Interviewer: The target is bacterial large ribosomal subunit protein uL24: MKIKTGDKVKVLSGREEVKGKVGKVIQVMHNKKSKKDYVVVEGVNMRKKHIRAGRGQAGQIVELPAPIHISNVMLIDPKTNKPTRVSYTQEGGEKKRIAKKSGEFLD

The starting binder is a nanobody: QLQLVESGGGLVQAGGSMRLSCAASGTSFFYDMGWHRQAPGKQRELVAKIIIIYTAYDDSVKGRFTISRDNTKNTVYLQMNSLKVEDTAVYYCAAADMFSDEPDYWGQGTQVTVSS

Structure prediction before any mutation:
Amino acid sequence: MKIKTGDKVKVLSGREEVKGKVGKVIQVMHNKKSKKDYVVVEGVNMRKKHIRAGRGQAGQIVELPAPIHISNVMLIDPKTNKPTRVSYTQEGGEKKRIAKKSGEFLD
Amino acid sequence: QLQLVESGGGLVQAGGSMRLSCAASGTSFFYDMGWHRQAPGKQRELVAKIIIIYTAYDDSVKGRFTISRDNTKNTVYLQMNSLKVEDTAVYYCAAADMFSDEPDYWGQGTQVTVSS
């Protein structure tokens, strides 16, 4: 997965209130049926969700970060604090992520 | 096909503990997952729900039950402590797609029986 939980990302596209925002990825989602990847970014893309209580109990409305398609975010290089593309290198027979421009390891 | 498979039910003495598990196959993650139960002669009711890190519980189980999830295993858990005879029911795992108010997917259920 190019983006992992804990990564800092910038939102590249979407509604004005979401575009350009930066935040930490708190969850990565992969839908095998649609083959689409999504991320949930802390404090970004906040939407109201009505949570129904059990029968006869009042529901509640909470604000939760909604998923964002992975193509709409870009990883922020932790070293340079700027958006970066991700490339890969082999180390000890294991594939490692690196920031393309800086060459810094992201793992 | 997408499936929810419950495990961990059975017979337990009142005051005891039990942990239910629900594994989701056919997808790597659901946004909204939870547990419902149906006691004999009663309607199915929400017990606990987890959405990202947000959790919600029915008042009758607060402080005794804890819902959690392990996204690496695509599994949700219900830790049930201080069990009462009233907790006897079939427990169902449920999952909802983004922003659905009602579950889209249900498991087959697992029986929990609490004896005095």

How does it sit on the target?

Designer: All structures and outcomes here are computed predictions, with no measured affinities behind them. Numbering is sequential along each chain, not an antibody scheme.

In CDR1, binder Y31 rests against target M29 and P67 and hydrogen-bonds to the P65 backbone. In CDR2, binder I51 and Y54 cover a hydrophobic patch around target I51, V62 and L64. In CDR3, binder M98 meets target Y38 and P67, while binder F99 leans on target R47.

Interviewer: With that as the incumbent, the best design so far, is Y31F with I51F and D58Q an upgrade?

Designer: No, a large predicted downgrade. The candidate cannot be placed reliably, so its contacts are unknown. Phenylalanine lacks Y31's hydroxyl, which may cost the bond to target P65, but the two CDR2 substitutions could also contribute.

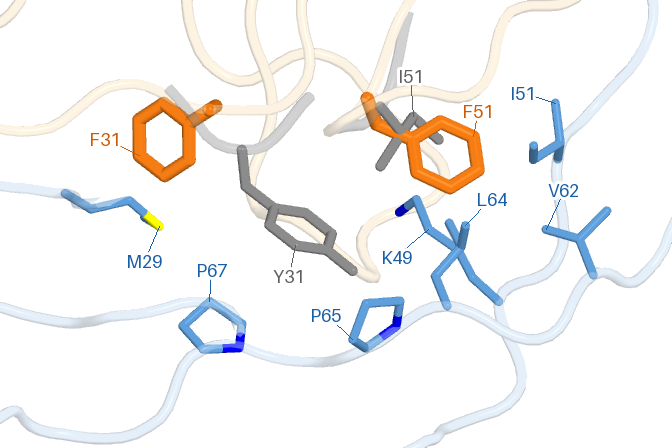
Y31F and I51F laid onto the earlier pose near target M29, K49 and P65, with old side chains gray, new ones orange and target residues blue. These views use one predicted model apiece and draw its polar contacts as dashes; only those that persist from model to model count as bonds in the text.

Interviewer: Do T27N, F29T and F99M improve binding over the incumbent?

Designer: Yes, predicted binding improves, and all three carry forward. In CDR1, T29 trades phenylalanine's packing against target Q27 for hydrogen bonds to the V28 and H30 backbone, while binder N27 stays peripheral. In CDR3, M99 keeps target R47 and adds K49 and A66. A small polar residue may suit the exposed strand, and flexible methionine the long basic side chains, though neither is isolated.

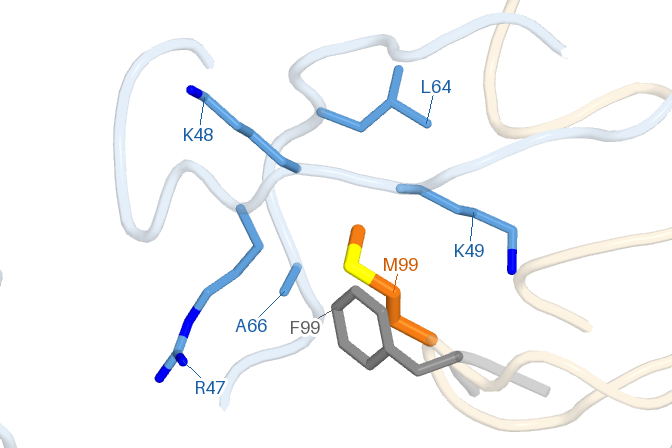
F99M beside target R47, K49 and A66.

Interviewer: After T29S, F30D and M99F, does it bind more or less avidly?

Designer: Apparently neither; predicted binding looks unchanged, and the incumbent stays. The pose shifts: S29 bonds to target Q27 and V28, position 30 switches its bond from target Q27 to H30, and F99 moves to target N31 and Y38. The new contacts may offset losses, including binder Y31's bond to target P65.

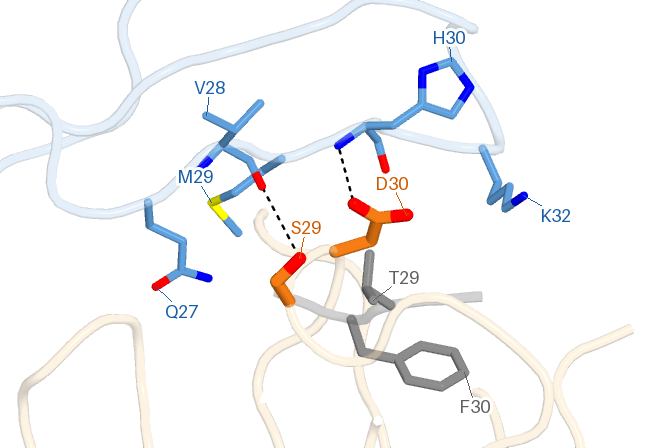
T29S and F30D near target Q27, V28 and H30, with the old binder laid onto the new pose.

Interviewer: Is Y31V an upgrade or a downgrade?

Designer: A predicted downgrade. Valine keeps target M29 and picks up Q27, but loses V40, P67 and the P65 hydrogen bond. It has no hydroxyl and is probably too short to span this surface.

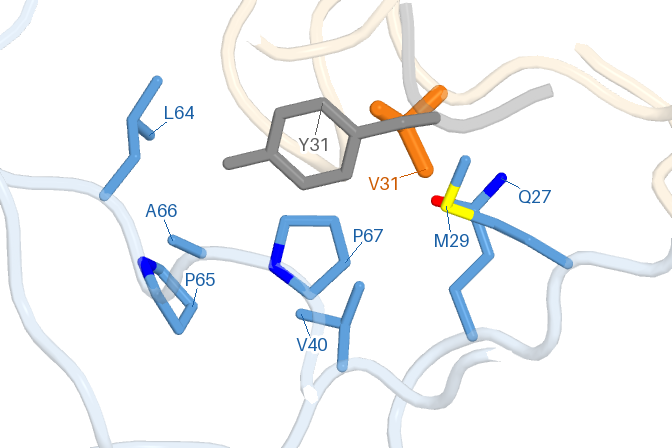
Y31V among target M29, V40, P65 and P67.

Interviewer: Should the combination of Y54I, M98W and M99F be avoided?

Designer: Yes, predicted binding drops. I54 keeps target V62 and L64 but gives up I51 and the Q60 bond. In CDR3, W98 takes over target K49 and A66 while F99 moves to target Y38, and binder T29 loses its bonds to target H30. The bulky rings may unsettle the fit, but the substitutions cannot be judged separately.

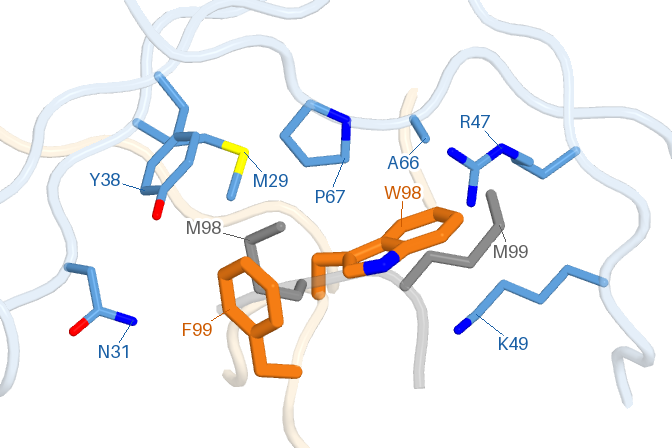
M98W and M99F near target Y38, K49, A66 and P67.

Interviewer: Is I51F with D97L and S100Q an upgrade?

Designer: Yes, a predicted upgrade, and the new incumbent. Binder F51 adds target I51 to its contacts with K49 and L64. In CDR3, L97 replaces a hydrogen bond to target N31 with packing against N31 and K33, and Q100 preserves the backbone bond to target K49. Together, the added nonpolar surface may outweigh binder D32's lost salt bridge to that lysine.

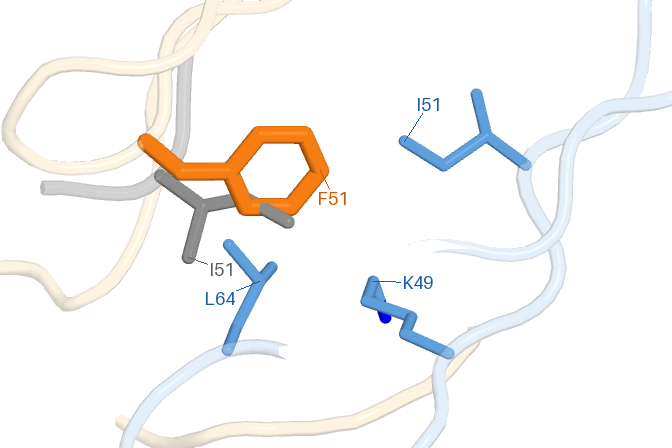
Binder I51F against target K49, I51 and L64.

Interviewer: Compared with this incumbent, does Y31M improve binding?

Designer: No, predicted binding declines sharply. Methionine still reaches target M29 and P67, but V40 and the P65 bond are gone, and binder L97 loses its packing too. Hydrophobic length alone seems a poor replacement for tyrosine.

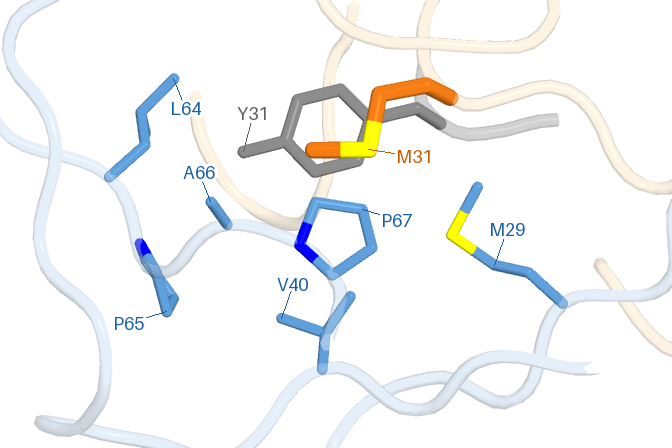
Y31M beside target M29, V40, P65 and P67.

Interviewer: After S28H, is binding more or less avid?

Designer: Far less avid in the prediction, with no dependable pose. This CDR1 serine only grazes target H30 and K32, so its contacts do not explain the drop. Perhaps the loop has no room for a ring.

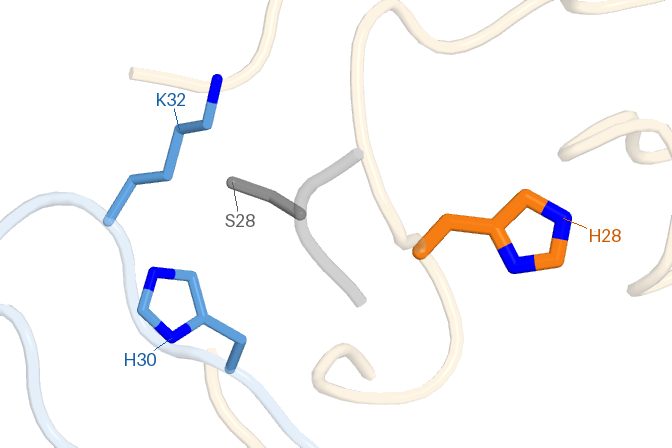
S28H laid onto the earlier pose near target H30 and K32.

Interviewer: Is the Y31I candidate an upgrade or a downgrade?

Designer: A large predicted downgrade. Like methionine, isoleucine retains target M29 and P67 while losing V40 and the P65 bond. That again suggests the site needs tyrosine's reach and hydroxyl.

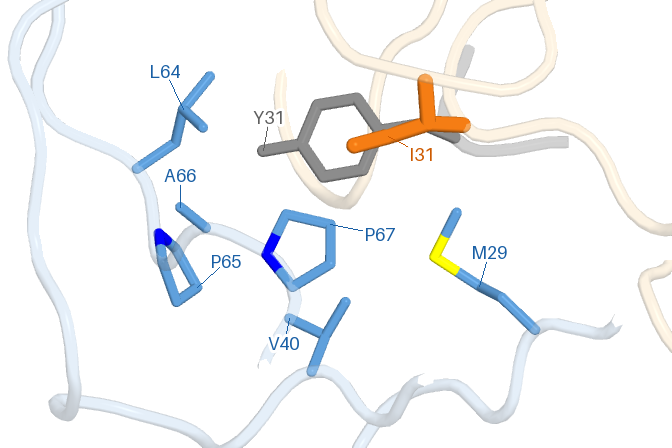
Y31I among target M29, V40, P65 and P67.

Interviewer: Should D58K be avoided?

Designer: Not necessarily; it is predicted to be neutral, and it is not kept. This CDR2 position goes from brushing target A53 and G54 to brushing Q57. It probably lies too far out for charge reversal to matter.

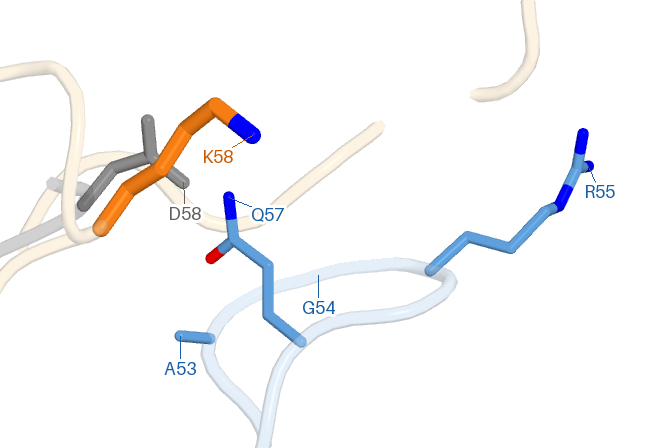
D58K near target A53, G54 and Q57.

Interviewer: Is Y54L an upgrade?

Designer: Yes, a predicted upgrade, and it joins the incumbent. Tyrosine touches target I51 and V62 and bonds to Q60, whereas leucine settles against V62 and L64. Binder M99 also gains target L64. Leucine's shape seems to suit this aliphatic patch well enough to repay the lost hydrogen bond.

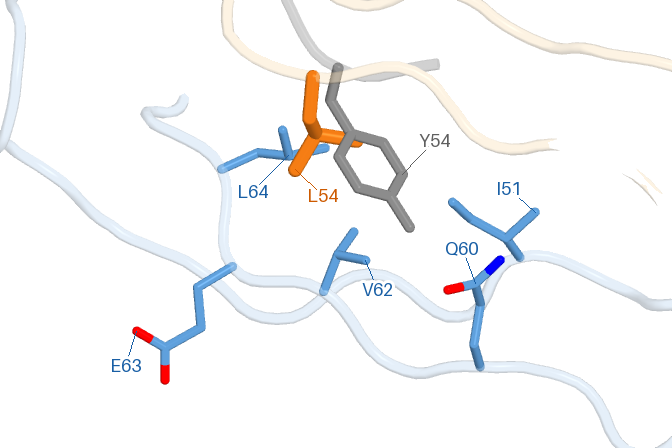
Y54L beside target Q60, V62 and L64.

Interviewer: Does F51Y improve on the incumbent's binding?

Designer: No, predicted binding is on a par, so F51 stays. Either ring lies against target K49, I51 and L64. The added hydroxyl finds no evident partner and seems merely tolerated.

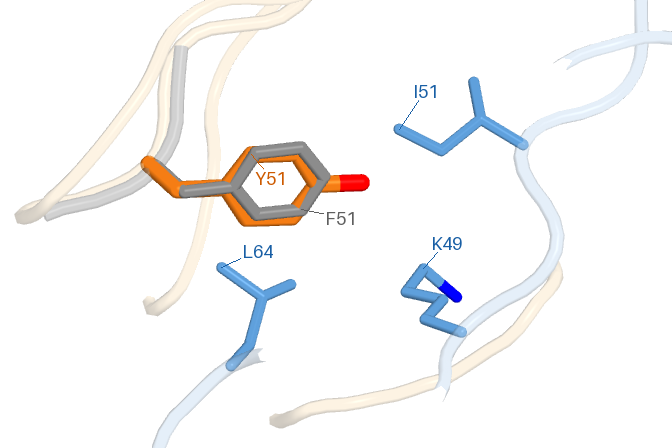
F51Y against target K49, I51 and L64.

Interviewer: After Y31V, I53F and L97I, does it bind more or less avidly?

Designer: Far less avidly, by prediction, and no trustworthy pose emerges. In the incumbent, I53 in CDR2 contacts target L64 and P65, and L97 contacts target N31 and K33. Y31V is a suspect, having fared worse alone, but changing those two positions may add to the loss.

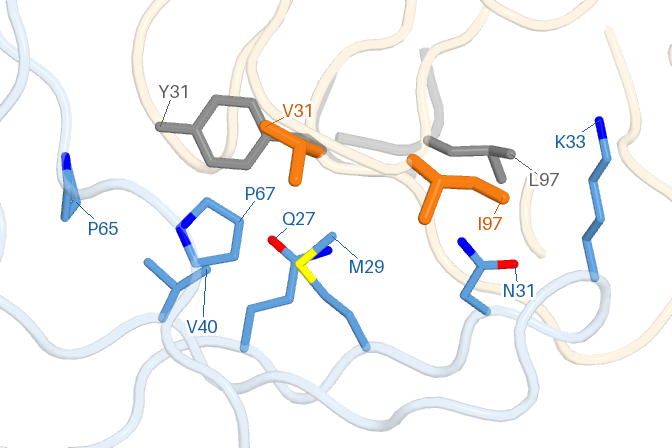
Y31V and L97I near target M29, N31, K33 and P65.

Interviewer: Is I52F an upgrade or a downgrade?

Designer: A predicted downgrade. This CDR2 side chain moves from target I26 and Q27 to Q27, M29 and V40, while binder F30 loses its backbone bond to target Q27. The ring may crowd the surface CDR1 uses, so touching more residues need not help.

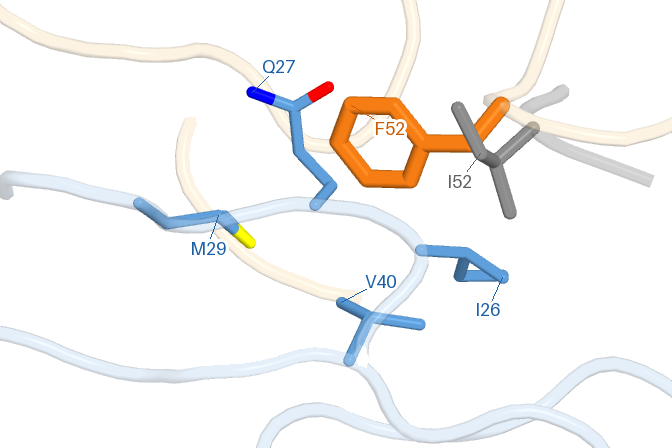
I52F among target I26, Q27, M29 and V40.

Interviewer: Should Y31L with L54V and A56Y be avoided?

Designer: Yes, predicted binding drops steeply. L31 loses target V40, L64 and the P65 bond, and the shorter V54 also loses target L64. Y56 in CDR2 keeps target I51 and adds Q60, apparently without compensating. The result fits the other Y31 replacements, though the blame cannot be divided.

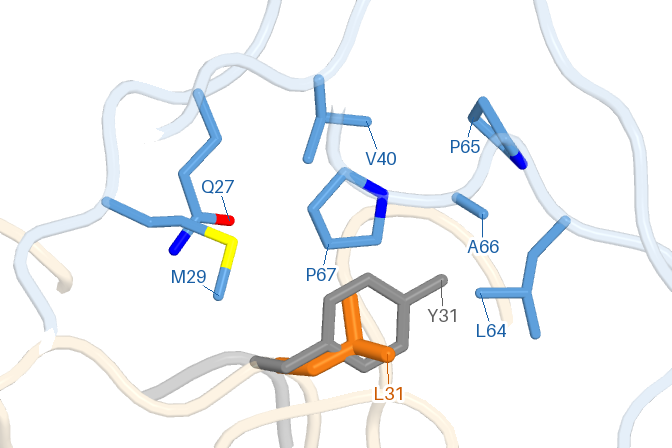
Y31L beside target M29, V40, L64 and P65.

Interviewer: Is T29F with L54Y and Q100S an upgrade?

Designer: No, a large predicted downgrade, although each restores a starting residue. F29 only skims target Q27, giving up M29 and the H30 bond. Y54 swaps target L64 for I51, and S100 no longer holds target K49. All three loops lose contacts, so the damage may be shared.

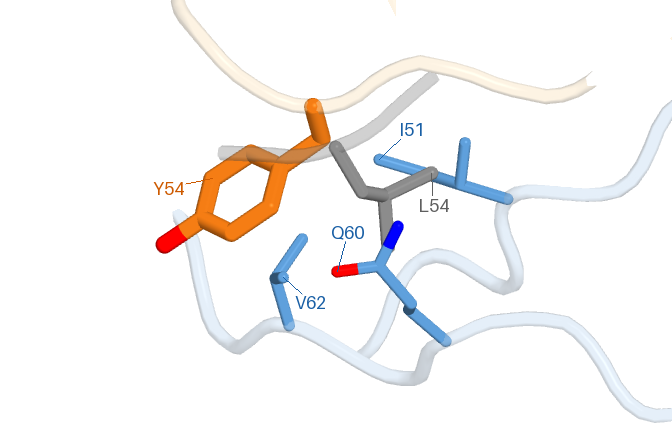
L54Y near target I51, Q60 and V62, with the old binder laid onto the new pose.

Interviewer: Against the incumbent, do T29W, M99F and D104L improve binding?

Designer: No, predicted binding declines greatly, and the placement is uncertain. Leucine cannot keep the salt bridge from D104 in CDR3 to target K33, and large rings replace both the small T29 and the flexible M99. Any of these could be responsible.

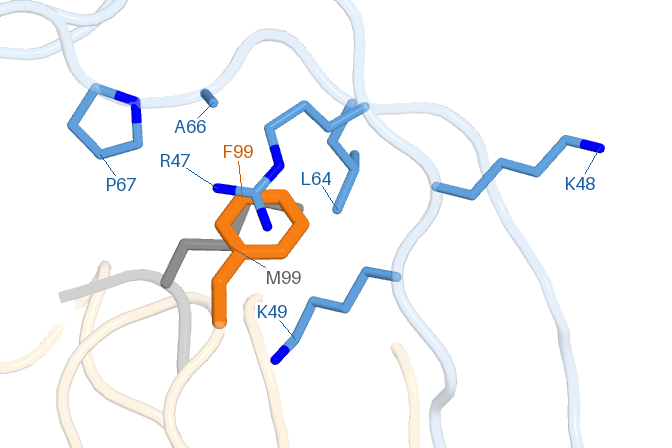
M99F near target R47, K49, L64 and A66.

Interviewer: After I53F, A56E and M99E, is binding more or less avid?

Designer: Much less avid, as modelled. F53 adds target I26, but E56 leaves target I51 and scarcely reaches R52. E99 keeps only target A66, losing R47, K49 and L64. Glutamate forms no salt bridge with those basic neighbours, which suggests that they offer mainly their hydrocarbon stems here, though M99E is not tested alone.

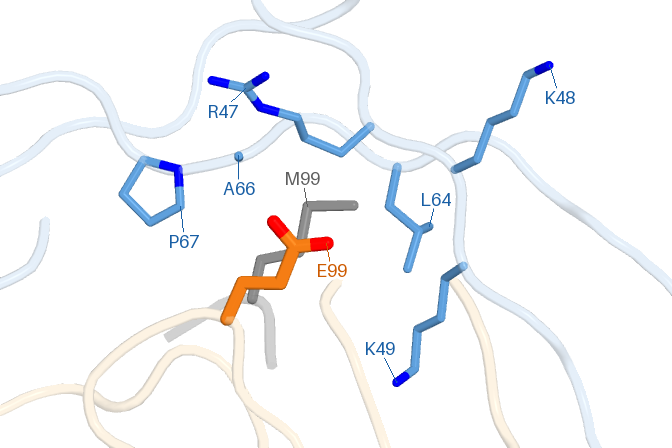
M99E beside target R47, K49, L64 and A66.

Interviewer: Should T29S with F30D and L97D be avoided?

Designer: Yes, predicted binding falls heavily, leaving no credible pose. The same CDR1 pair appears in an earlier neutral candidate, which casts suspicion on replacing L97, the partner of target N31 and K33. But that candidate also has D97 and a different background, so the cause stays unresolved.

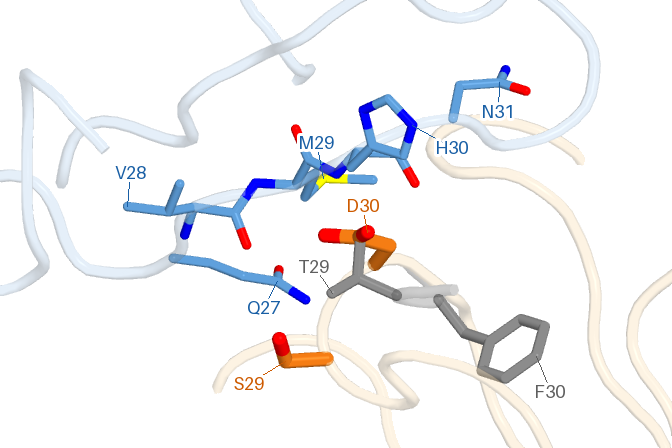
T29S and F30D laid onto the earlier pose near target Q27, M29 and H30.

Interviewer: Which design comes out best overall?

Designer: The one carrying T27N, F29T, I51F, Y54L, D97L, F99M and S100Q: QLQLVESGGGLVQAGGSMRLSCAASGNSTFYDMGWHRQAPGKQRELVAKIFIILTAYDDSVKGRFTISRDNTKNTVYLQMNSLKVEDTAVYYCAAALMMQDEPDYWGQGTQVTVSS

It is predicted to bind far better than the start, and its interface is modelled with confidence.

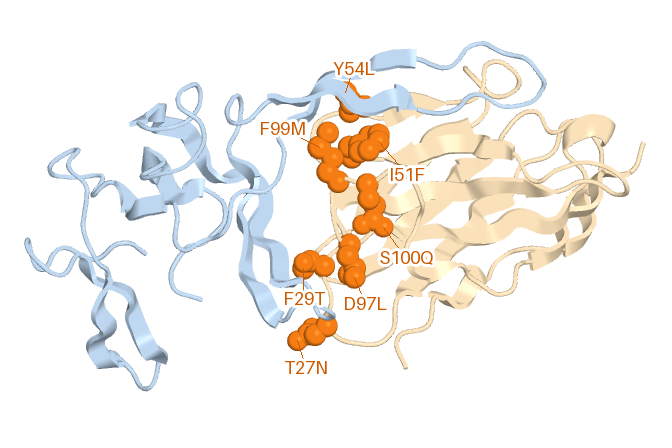
The whole final complex, with the target pale blue, the binder pale orange and side chains that differ from the start as orange spheres.

Interviewer: What does this target want from a binder?

Designer: The predictions favor tyrosine at binder position 31 most clearly, spanning target M29, V40, L64 and P67 while bonding to the P65 backbone. Nearby, they favor a small S28 and a polar T29 that bonds to the target's backbone.

In CDR2, they favor leucine at 54 against target V62 and L64, isoleucine over phenylalanine at 52, and either phenylalanine or tyrosine at 51. In CDR3, the favored design lays nonpolar L97, M98 and M99 across target K33, Y38, R47 and K49, and keeps a backbone bond from position 100 and a salt bridge from D104. Support for T29, a ring at 51 and the CDR3 choices comes only from combined substitutions.

The predictions argue against replacing Y31, placing histidine at 28 or placing phenylalanine at 52. Less certainly, they disfavor large rings at 29 and acidic side chains at 56, 97 and 99.